The starting design is an antibody Fv modelled against a dinitrogenase iron-molybdenum cofactor biosynthesis protein from Thermoprotei.

Target sequence: MKVAIATNRGGLDDEIADRFGRAPTFTIVEIDDTNHEIKRTYVVENPGSIAGSGAGIKAVQKLIEEGVSIAIGPNPGPNALVALESSGIRVYSYVGLKAREALEKVLQELRQA

Starting design: VH: EVQLQQSGPELVKPGASVKISCKASGYNFLINAMNWVKQSHGKSLEWIGNIVPLADRTSYNQKFKGKATLTVDKSSTTAYMELRSLTSEDSAVYYCTRPVVQSSDLGYWGQGTTLTVSS VL: DIVMTQSHKFMSTSVGDRVSITCKASQDIRNYLAWYQQKPGQSPKLLIYSASNRATGVPDRFTGSGSGTDFTFTISSVQAEDLAVYYCQQYFSKPLTFGGGTKLEIK

The two are predicted to dock like this:
Amino acid sequence: MKVAIATNRGGLDDEIADRFGRAPTFTIVEIDDTNHEIKRTYVVENPGSIAGSGAGIKAVQKLIEEGVSIAIGPNPGPNALVALESSGIRVYSYVGLKAREALEKVLQELRQA
Amino acid sequence: EVQLQQSGPELVKPGASVKISCKASGYNFLINAMNWVKQSHGKSLEWIGNIVPLADRTSYNQKFKGKATLTVDKSSTTAYMELRSLTSEDSAVYYCTRPVVQSSDLGYWGQGTTLTVSS
Amino acid sequence: DIVMTQSHKFMSTSVGDRVSITCKASQDIRNYLAWYQQKPGQSPKLLIYSASNRATGVPDRFTGSGSGTDFTFTISSVQAEDLAVYYCQQYFSKPLTFGGGTKLEIK
């Protein structure tokens, strides 16, 4: 599965961005579905960060194209949140954490389910 | 206004295939998954699978893998479900529906398509 | 697969009564639960999502409660038009699964 994390410069040692739809980057983490080991990490620029309007929807479209099933970041705006959910992307909201810390909290929650 | 308009009833013979359509309007078709649900007479509802149109990404209930194939036509905002190798067990009403989500009441359903498989 | 169990297939009631329909999940689904109403000859209609949120236009007499594995759908004062089958559905994990339905009969 692929997990997207809203980040500034990018990477797992970066902080979670202040805004979801206008985050400068998404850090994409490809994870083994059974043991949750990290297979790959890469960074993409978020088209929403420079959008005049519709930033949230442009961000959602990017995550759909990347094949993301989980999104981690600050609370998305209402329209973006609905679009993420409707496309089958589960949203976890965190602030004030490094991307790695938030990822580990989400993976722990998935194991308990 | 959101609308999901399904193709009309089908009467088919065992062993045939059928393709049911669902024309969507009133919302962003590309970024919203389309679900398909089976309702057999006297039985509950069964989720068949869904498709995310923008990426052509499908997910299937294991029970329906090999039976159902989900596709979309992005330009006509139409979703399709093909059912193959039909038997009497496939006789049911089939619905297209928007996903249930946590943040909004998206739960629109098509009017249903009755499929009758009869010799 | 998450099994959704509605213990009563039928319930009989009168206009003005309070009625509750239960739904049990085979594992913790948090609040990822919906309630549908299906009137005779119609498609299902979403009444409740997120266990307790009423969909737009749904009357206040319809409420949902619960979390985890045990869920309740309540009609506080039954109306004649509430004759329907009521289904619960989990959307926590795939495959999405439905309860067997509870048919509400109005005397």

Binder residues carry H: for the heavy chain or L: for the light chain, and target residues have no prefix. Numbering is sequential along each chain. All structures and effects on binding are computed, and none has been checked by experiment.

H:Ile31 and H:Leu54 cover a helical patch formed by Ile57, Gln61 and Ile64. Heavy-chain loops also surround the helix running from Leu81 to Ser87, hydrogen bonding with Glu85 and Ser86. The light chain rests against Arg90 and forms a salt bridge with Glu109.

## Mutant 1

What does H:Leu54Phe do to the starting design?

Prediction: The modelled interaction gets weaker. In CDR-H2, leucine touches both Gln61 and Ile64, whereas phenylalanine keeps only Gln61. H:Val52 now reaches Ile64, but the flat ring seems to fit this helix less well than a branched side chain.

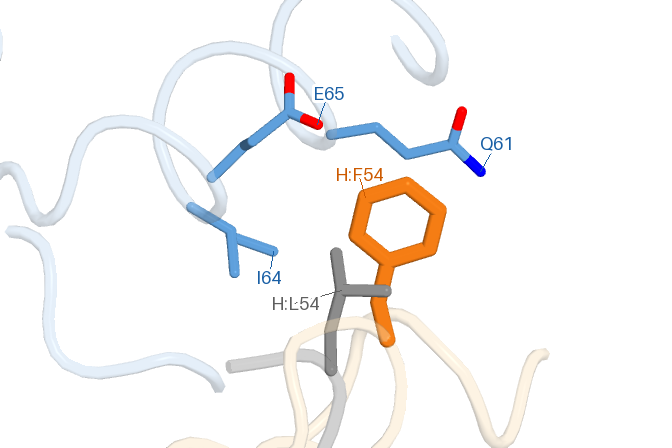
H:Leu54Phe beside Gln61, Ile64 and Glu65, with the old side chain gray, the new one orange and target residues blue. Each close-up shows one of several predicted models, with close polar atoms joined by dashes; the description keeps to bonds found in a majority of the models.

## Mutant 2

How does H:Ile31Glu fare in CDR-H1?

Prediction: It is expected to reduce affinity sharply. Isoleucine lies against Ile57 and Ile64, and with glutamate the binder cannot be placed reliably. Burying a charge against these hydrophobic residues is probably costly.

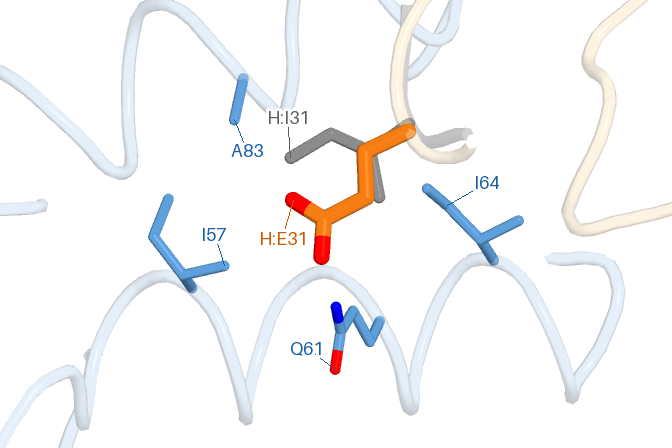
H:Ile31Glu overlaid on the earlier pose, near Ile57, Gln61, Ile64 and Ala83.

## Mutant 3

What follows from H:Pro99Tyr in CDR-H3?

Prediction: The modelled interface deteriorates badly. Proline sits against Ser86, and the mutant has no dependable binding pose. Tyrosine may be too large here, or the loop may need proline's rigidity.

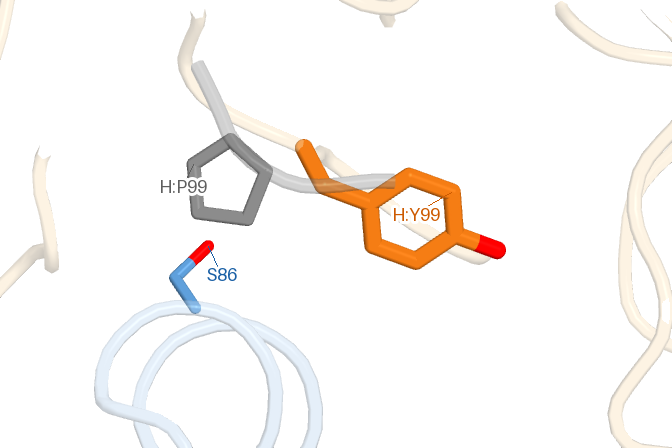
H:Pro99Tyr next to Ser86.

## Mutant 4

What if H:Val52Leu and H:Ser103His come together?

Prediction: The pair is expected to enhance affinity. The longer leucine keeps Ser87 and also reaches Ile64. Histidine preserves serine's contact with Leu81 and its backbone and side-chain hydrogen bonds to Glu85, while adding packing against that glutamate. Either mutation could account for the gain, and both are carried forward.

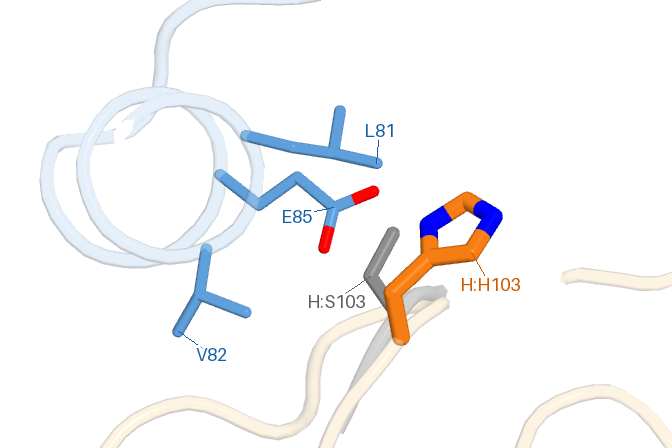
H:Ser103His with Leu81, Val82 and Glu85.

## Mutant 5

How does H:His103Phe compare with the best design so far?

Prediction: The modelled interaction gets much weaker, and no reliable pose emerges. Phenylalanine offers a ring but cannot replace histidine's side-chain hydrogen bond to Glu85, which suggests that polarity matters here.

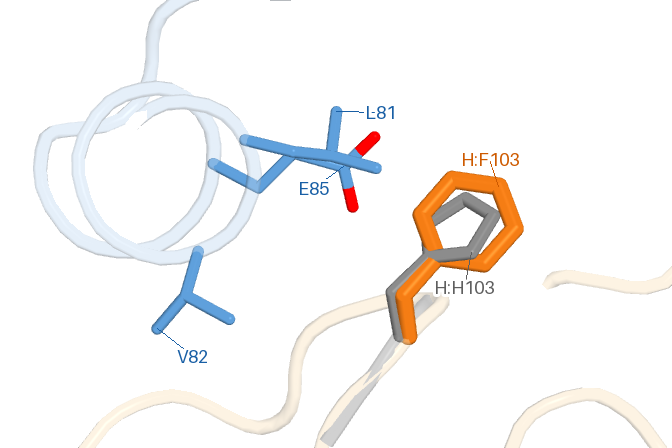
H:His103Phe with Leu81, Val82 and Glu85.

## Mutant 6

What comes of pairing H:Leu106Tyr with L:Tyr91Asn?

Prediction: Affinity is expected to fall steeply. Beforehand, H:Leu106 rests on Val82 and L:Tyr91 in CDR-L3 only grazes Arg90. The mutant's placement is uncertain, so the contacts cannot show which change does the harm.

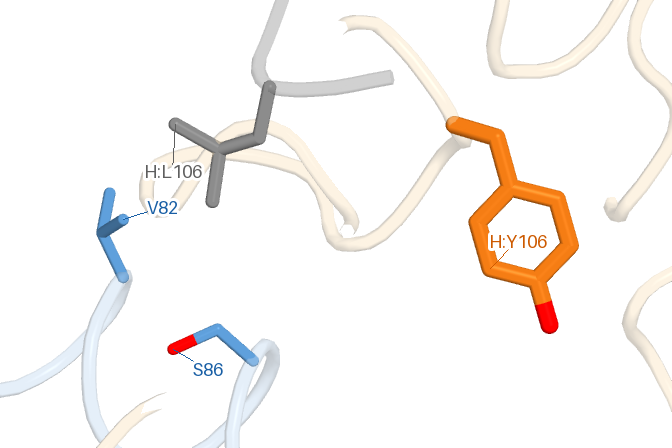
H:Leu106Tyr superimposed on the earlier pose, beside Val82 and Ser86.

## Mutant 7

How does the design respond to H:Leu54Gln with L:Arg30His?

Prediction: The modelled interface deteriorates greatly. Leucine's packing on Gln61 and Ile64 disappears, as does the CDR-L1 arginine's salt bridge to Glu109, and neither replacement holds a consistent contact. The binder shifts, and H:Arg57 loses its hydrogen bond to the Ile64 backbone. Removing a positive charge near Arg90 apparently does not compensate.

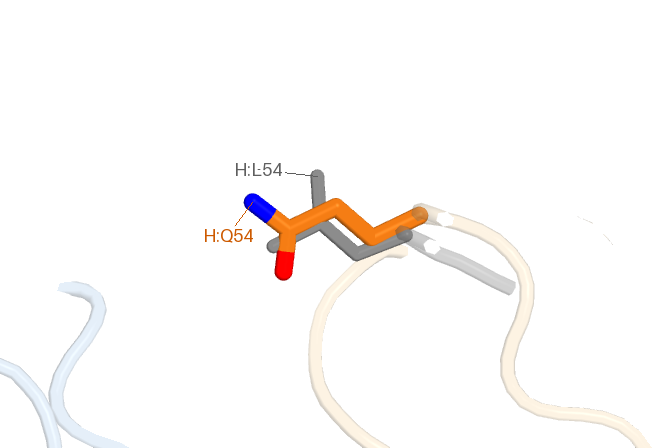
H:Leu54Gln, with the earlier binder laid onto the mutant's pose.

## Mutant 8

What is the effect of H:Ala33Gln in CDR-H1?

Prediction: The modelled interaction gets stronger. The main-chain hydrogen bond with Ser86 remains, and the longer side chain now lies against Ser87, probably filling space at the helix end that alanine leaves open. This mutation joins the best design so far.

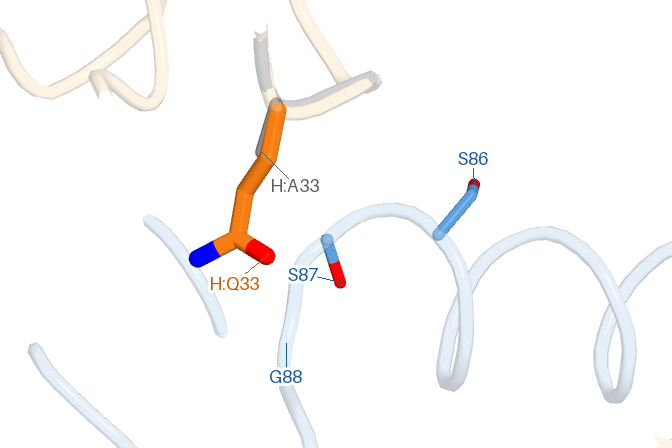
H:Ala33Gln alongside Ser86, Ser87 and Gly88.

## Mutant 9

What about H:Asn32His together with H:Gln33Ser?

Prediction: These mutations are expected to reduce affinity. Histidine keeps a hydrogen bond to Ser86 and adds packing there and on Ala83, while H:Ile31 gains Gln61. Serine adds a hydrogen bond to the Ser86 backbone but gives up Ser87. That loss may matter, though the contacts alone do not explain the result.

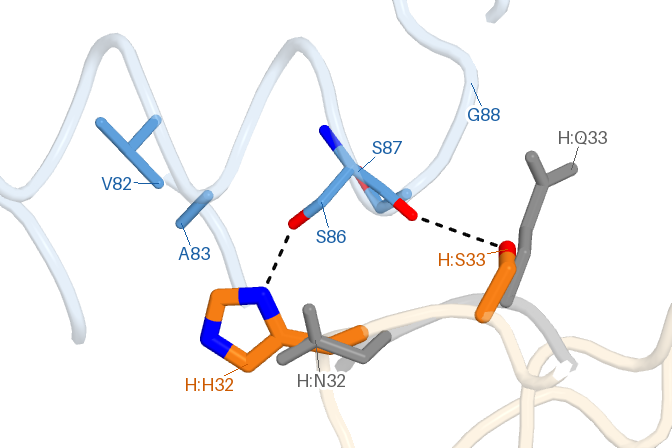
H:Asn32His and H:Gln33Ser near Ala83, Ser86 and Ser87.

## Mutant 10

Where do H:Asn32Gly and H:Ala55Trp lead?

Prediction: The modelled interaction becomes far weaker, with no trustworthy pose. Glycine removes the side chain that bonds to Ser86, and tryptophan adds bulk where alanine just brushes Ile64. A looser CDR-H1 or a crowded CDR-H2 could be responsible.

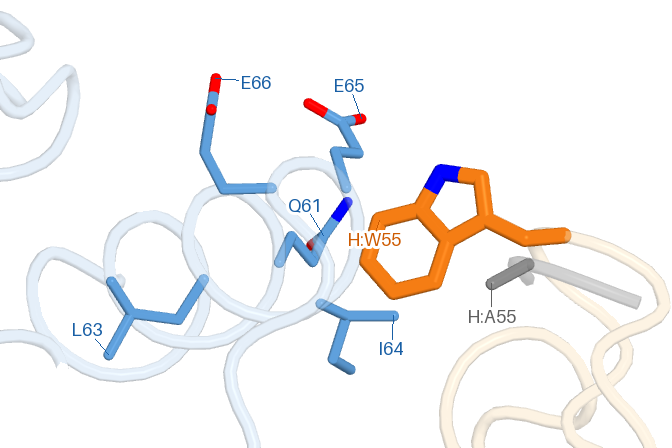
H:Ala55Trp overlaid on the earlier pose, near Gln61, Ile64 and Glu65.

## Mutant 11

What happens in CDR-H2 with H:Leu52Ala and H:Arg57Lys?

Prediction: The modelled interface deteriorates severely, leaving the binder's position uncertain. Alanine is probably too short to span Ile64 and Ser87 as leucine does. H:Arg57 lightly touches Gly67, and its replacement may also contribute.

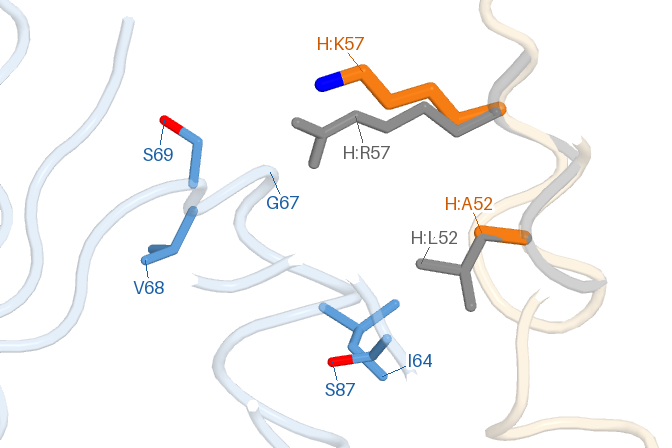
H:Leu52Ala and H:Arg57Lys laid onto the earlier pose, with Ile64, Gly67 and Ser87.

## Mutant 12

How do H:His103Val and L:Phe92Trp fare together?

Prediction: They are expected to reduce affinity greatly. Valine touches Leu81, Val82 and Glu85 and keeps the backbone hydrogen bond to Glu85, but the side-chain bond is gone. H:Ser104 and H:Leu106 also lose Val82. Tryptophan retains the backbone bond to Arg90 and adds packing there, seemingly too little to offset these losses.

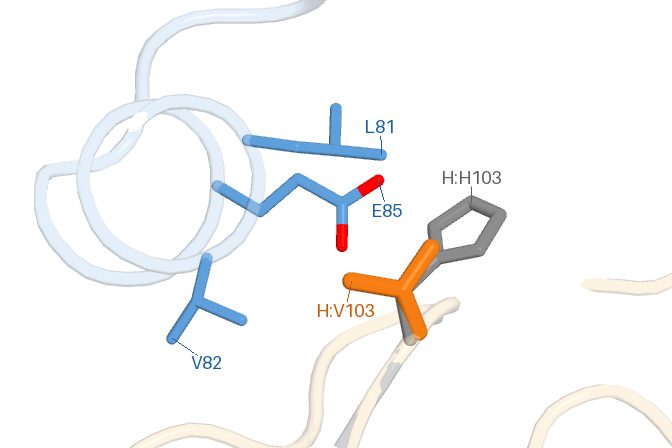
H:His103Val with Leu81, Val82 and Glu85.

## Mutant 13

What does H:Leu54Gln do alongside L:Tyr32Phe?

Prediction: The modelled interaction weakens sharply, and no convincing pose is found. Beforehand, leucine covers Gln61 and Ile64, and tyrosine leans on Arg90. Both mutants containing H:Leu54Gln fare poorly, hinting that this site prefers a nonpolar residue, although neither isolates the mutation.

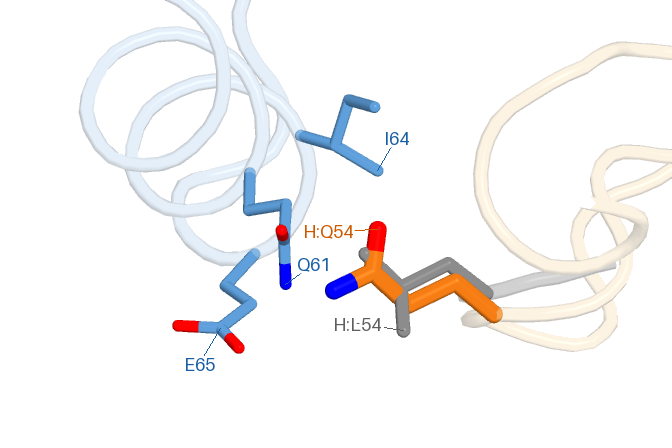
H:Leu54Gln superimposed on the earlier pose, beside Gln61, Ile64 and Glu65.

## Mutant 14

What does H:Val101Gln change in CDR-H3?

Prediction: A large drop in affinity is expected. Valine nestles against Glu85 and Ser86, while the mutant cannot be positioned with confidence. A longer, polar side chain may not fit so close to the helix.

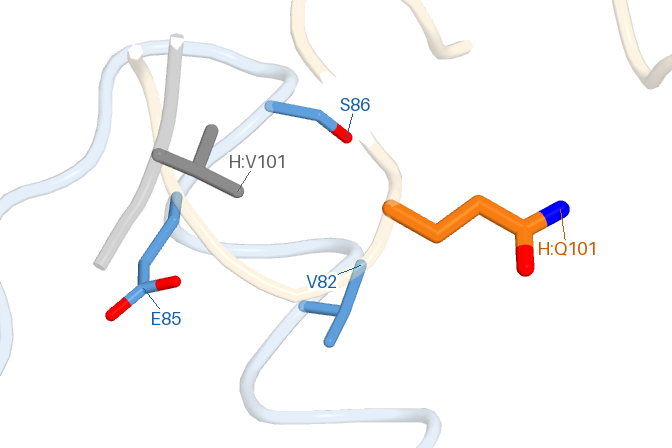
H:Val101Gln overlaid on the earlier pose, with Val82, Glu85 and Ser86.

## Mutant 15

What results from H:Asn28Phe plus H:Arg57Lys?

Prediction: The modelled interface deteriorates markedly, and the pose becomes unreliable. H:Asn28 has no lasting target contact and H:Arg57 only skims Gly67, so these contacts explain little. Arginine does bond to the Ile64 backbone in some models, a role lysine may fill poorly.

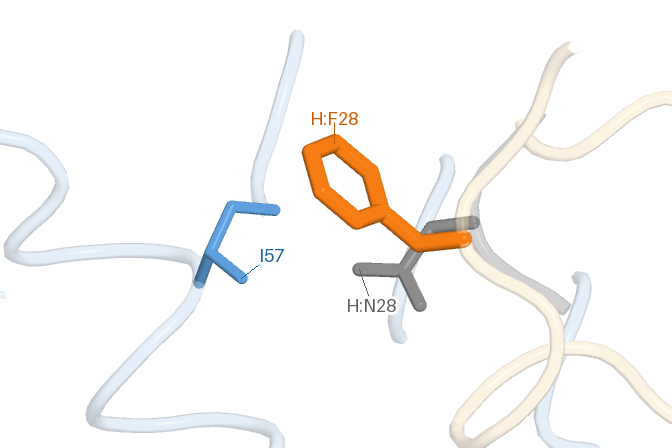
H:Asn28Phe laid onto the earlier pose, near Ile57.

## Mutant 16

How does L:Phe92Tyr affect CDR-L3?

Prediction: Expected affinity is essentially unchanged. Both residues bond to Arg90 through their backbone, which an added ring hydroxyl is unlikely to disturb. The best design so far keeps phenylalanine.

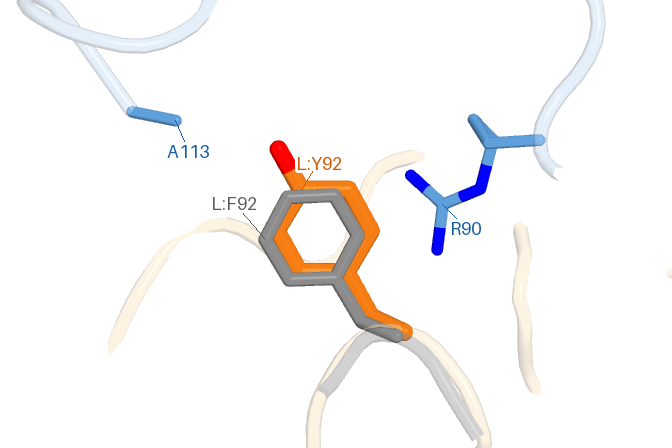
L:Phe92Tyr beside Arg90 and Ala113.

## Mutant 17

What if H:Asn32Ser accompanies H:Leu106Gln?

Prediction: The modelled interface improves. Serine gives up asparagine's hydrogen bond to Ser86, while glutamine trades leucine's Val82 contact for its own bond to Ser86. L:Phe92 gains packing on Arg90, and H:Val101 loses contact with Ser86. That target serine may be better served from CDR-H3, but neither mutation is tested alone. Both are kept.

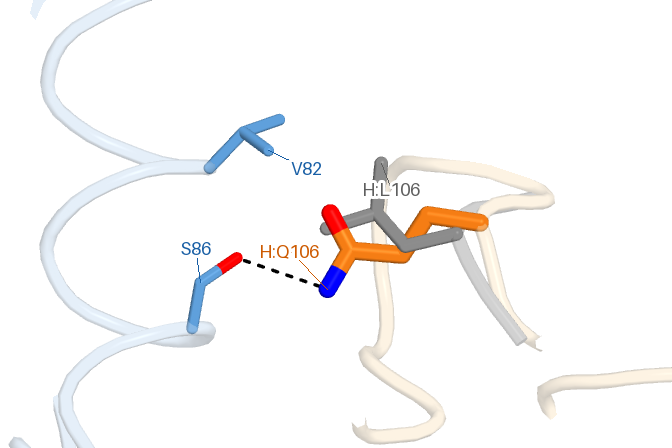
H:Leu106Gln with Val82 and Ser86.

## The resulting design

The best design overall carries H:Asn32Ser, H:Ala33Gln, H:Val52Leu, H:Ser103His and H:Leu106Gln. Its interface is modelled with confidence and is predicted to be much stronger than the starting one.

Final sequence: VH: EVQLQQSGPELVKPGASVKISCKASGYNFLISQMNWVKQSHGKSLEWIGNILPLADRTSYNQKFKGKATLTVDKSSTTAYMELRSLTSEDSAVYYCTRPVVQHSDQGYWGQGTTLTVSS VL: DIVMTQSHKFMSTSVGDRVSITCKASQDIRNYLAWYQQKPGQSPKLLIYSASNRATGVPDRFTGSGSGTDFTFTISSVQAEDLAVYYCQQYFSKPLTFGGGTKLEIK

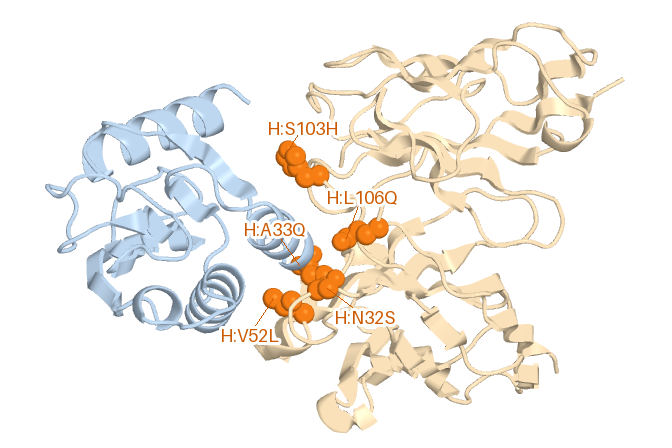
The whole final complex, with the target pale blue, the binder pale orange and side chains that differ from the start as orange spheres.

## What does this target want from a binder?

On the helix bearing Ile57 and Ile64, the predictions favor branched hydrophobic side chains: H:Ile31, H:Leu52 and H:Leu54, with H:Arg57 bonding to the target backbone beside them. Around Glu85, Ser86 and Ser87, they favor compact H:Pro99 and H:Val101, glutamine at H:33 to reach Ser87, and a hydrogen-bonding side chain such as histidine at H:103. Glutamine at H:106 suits Ser86 when paired with serine at H:32. The light chain retains L:Arg30 opposite Glu109 and aromatic residues at L:32 and L:92 around Arg90, with either phenylalanine or tyrosine acceptable at L:92.

Single mutations argue against a negative charge at H:31, phenylalanine at H:54 or H:103, tyrosine at H:99 and glutamine at H:101. The predictions also disfavor alanine at H:52, glutamine at H:54, lysine at H:57 and valine at H:103, though less certainly, because each appears only with a second mutation.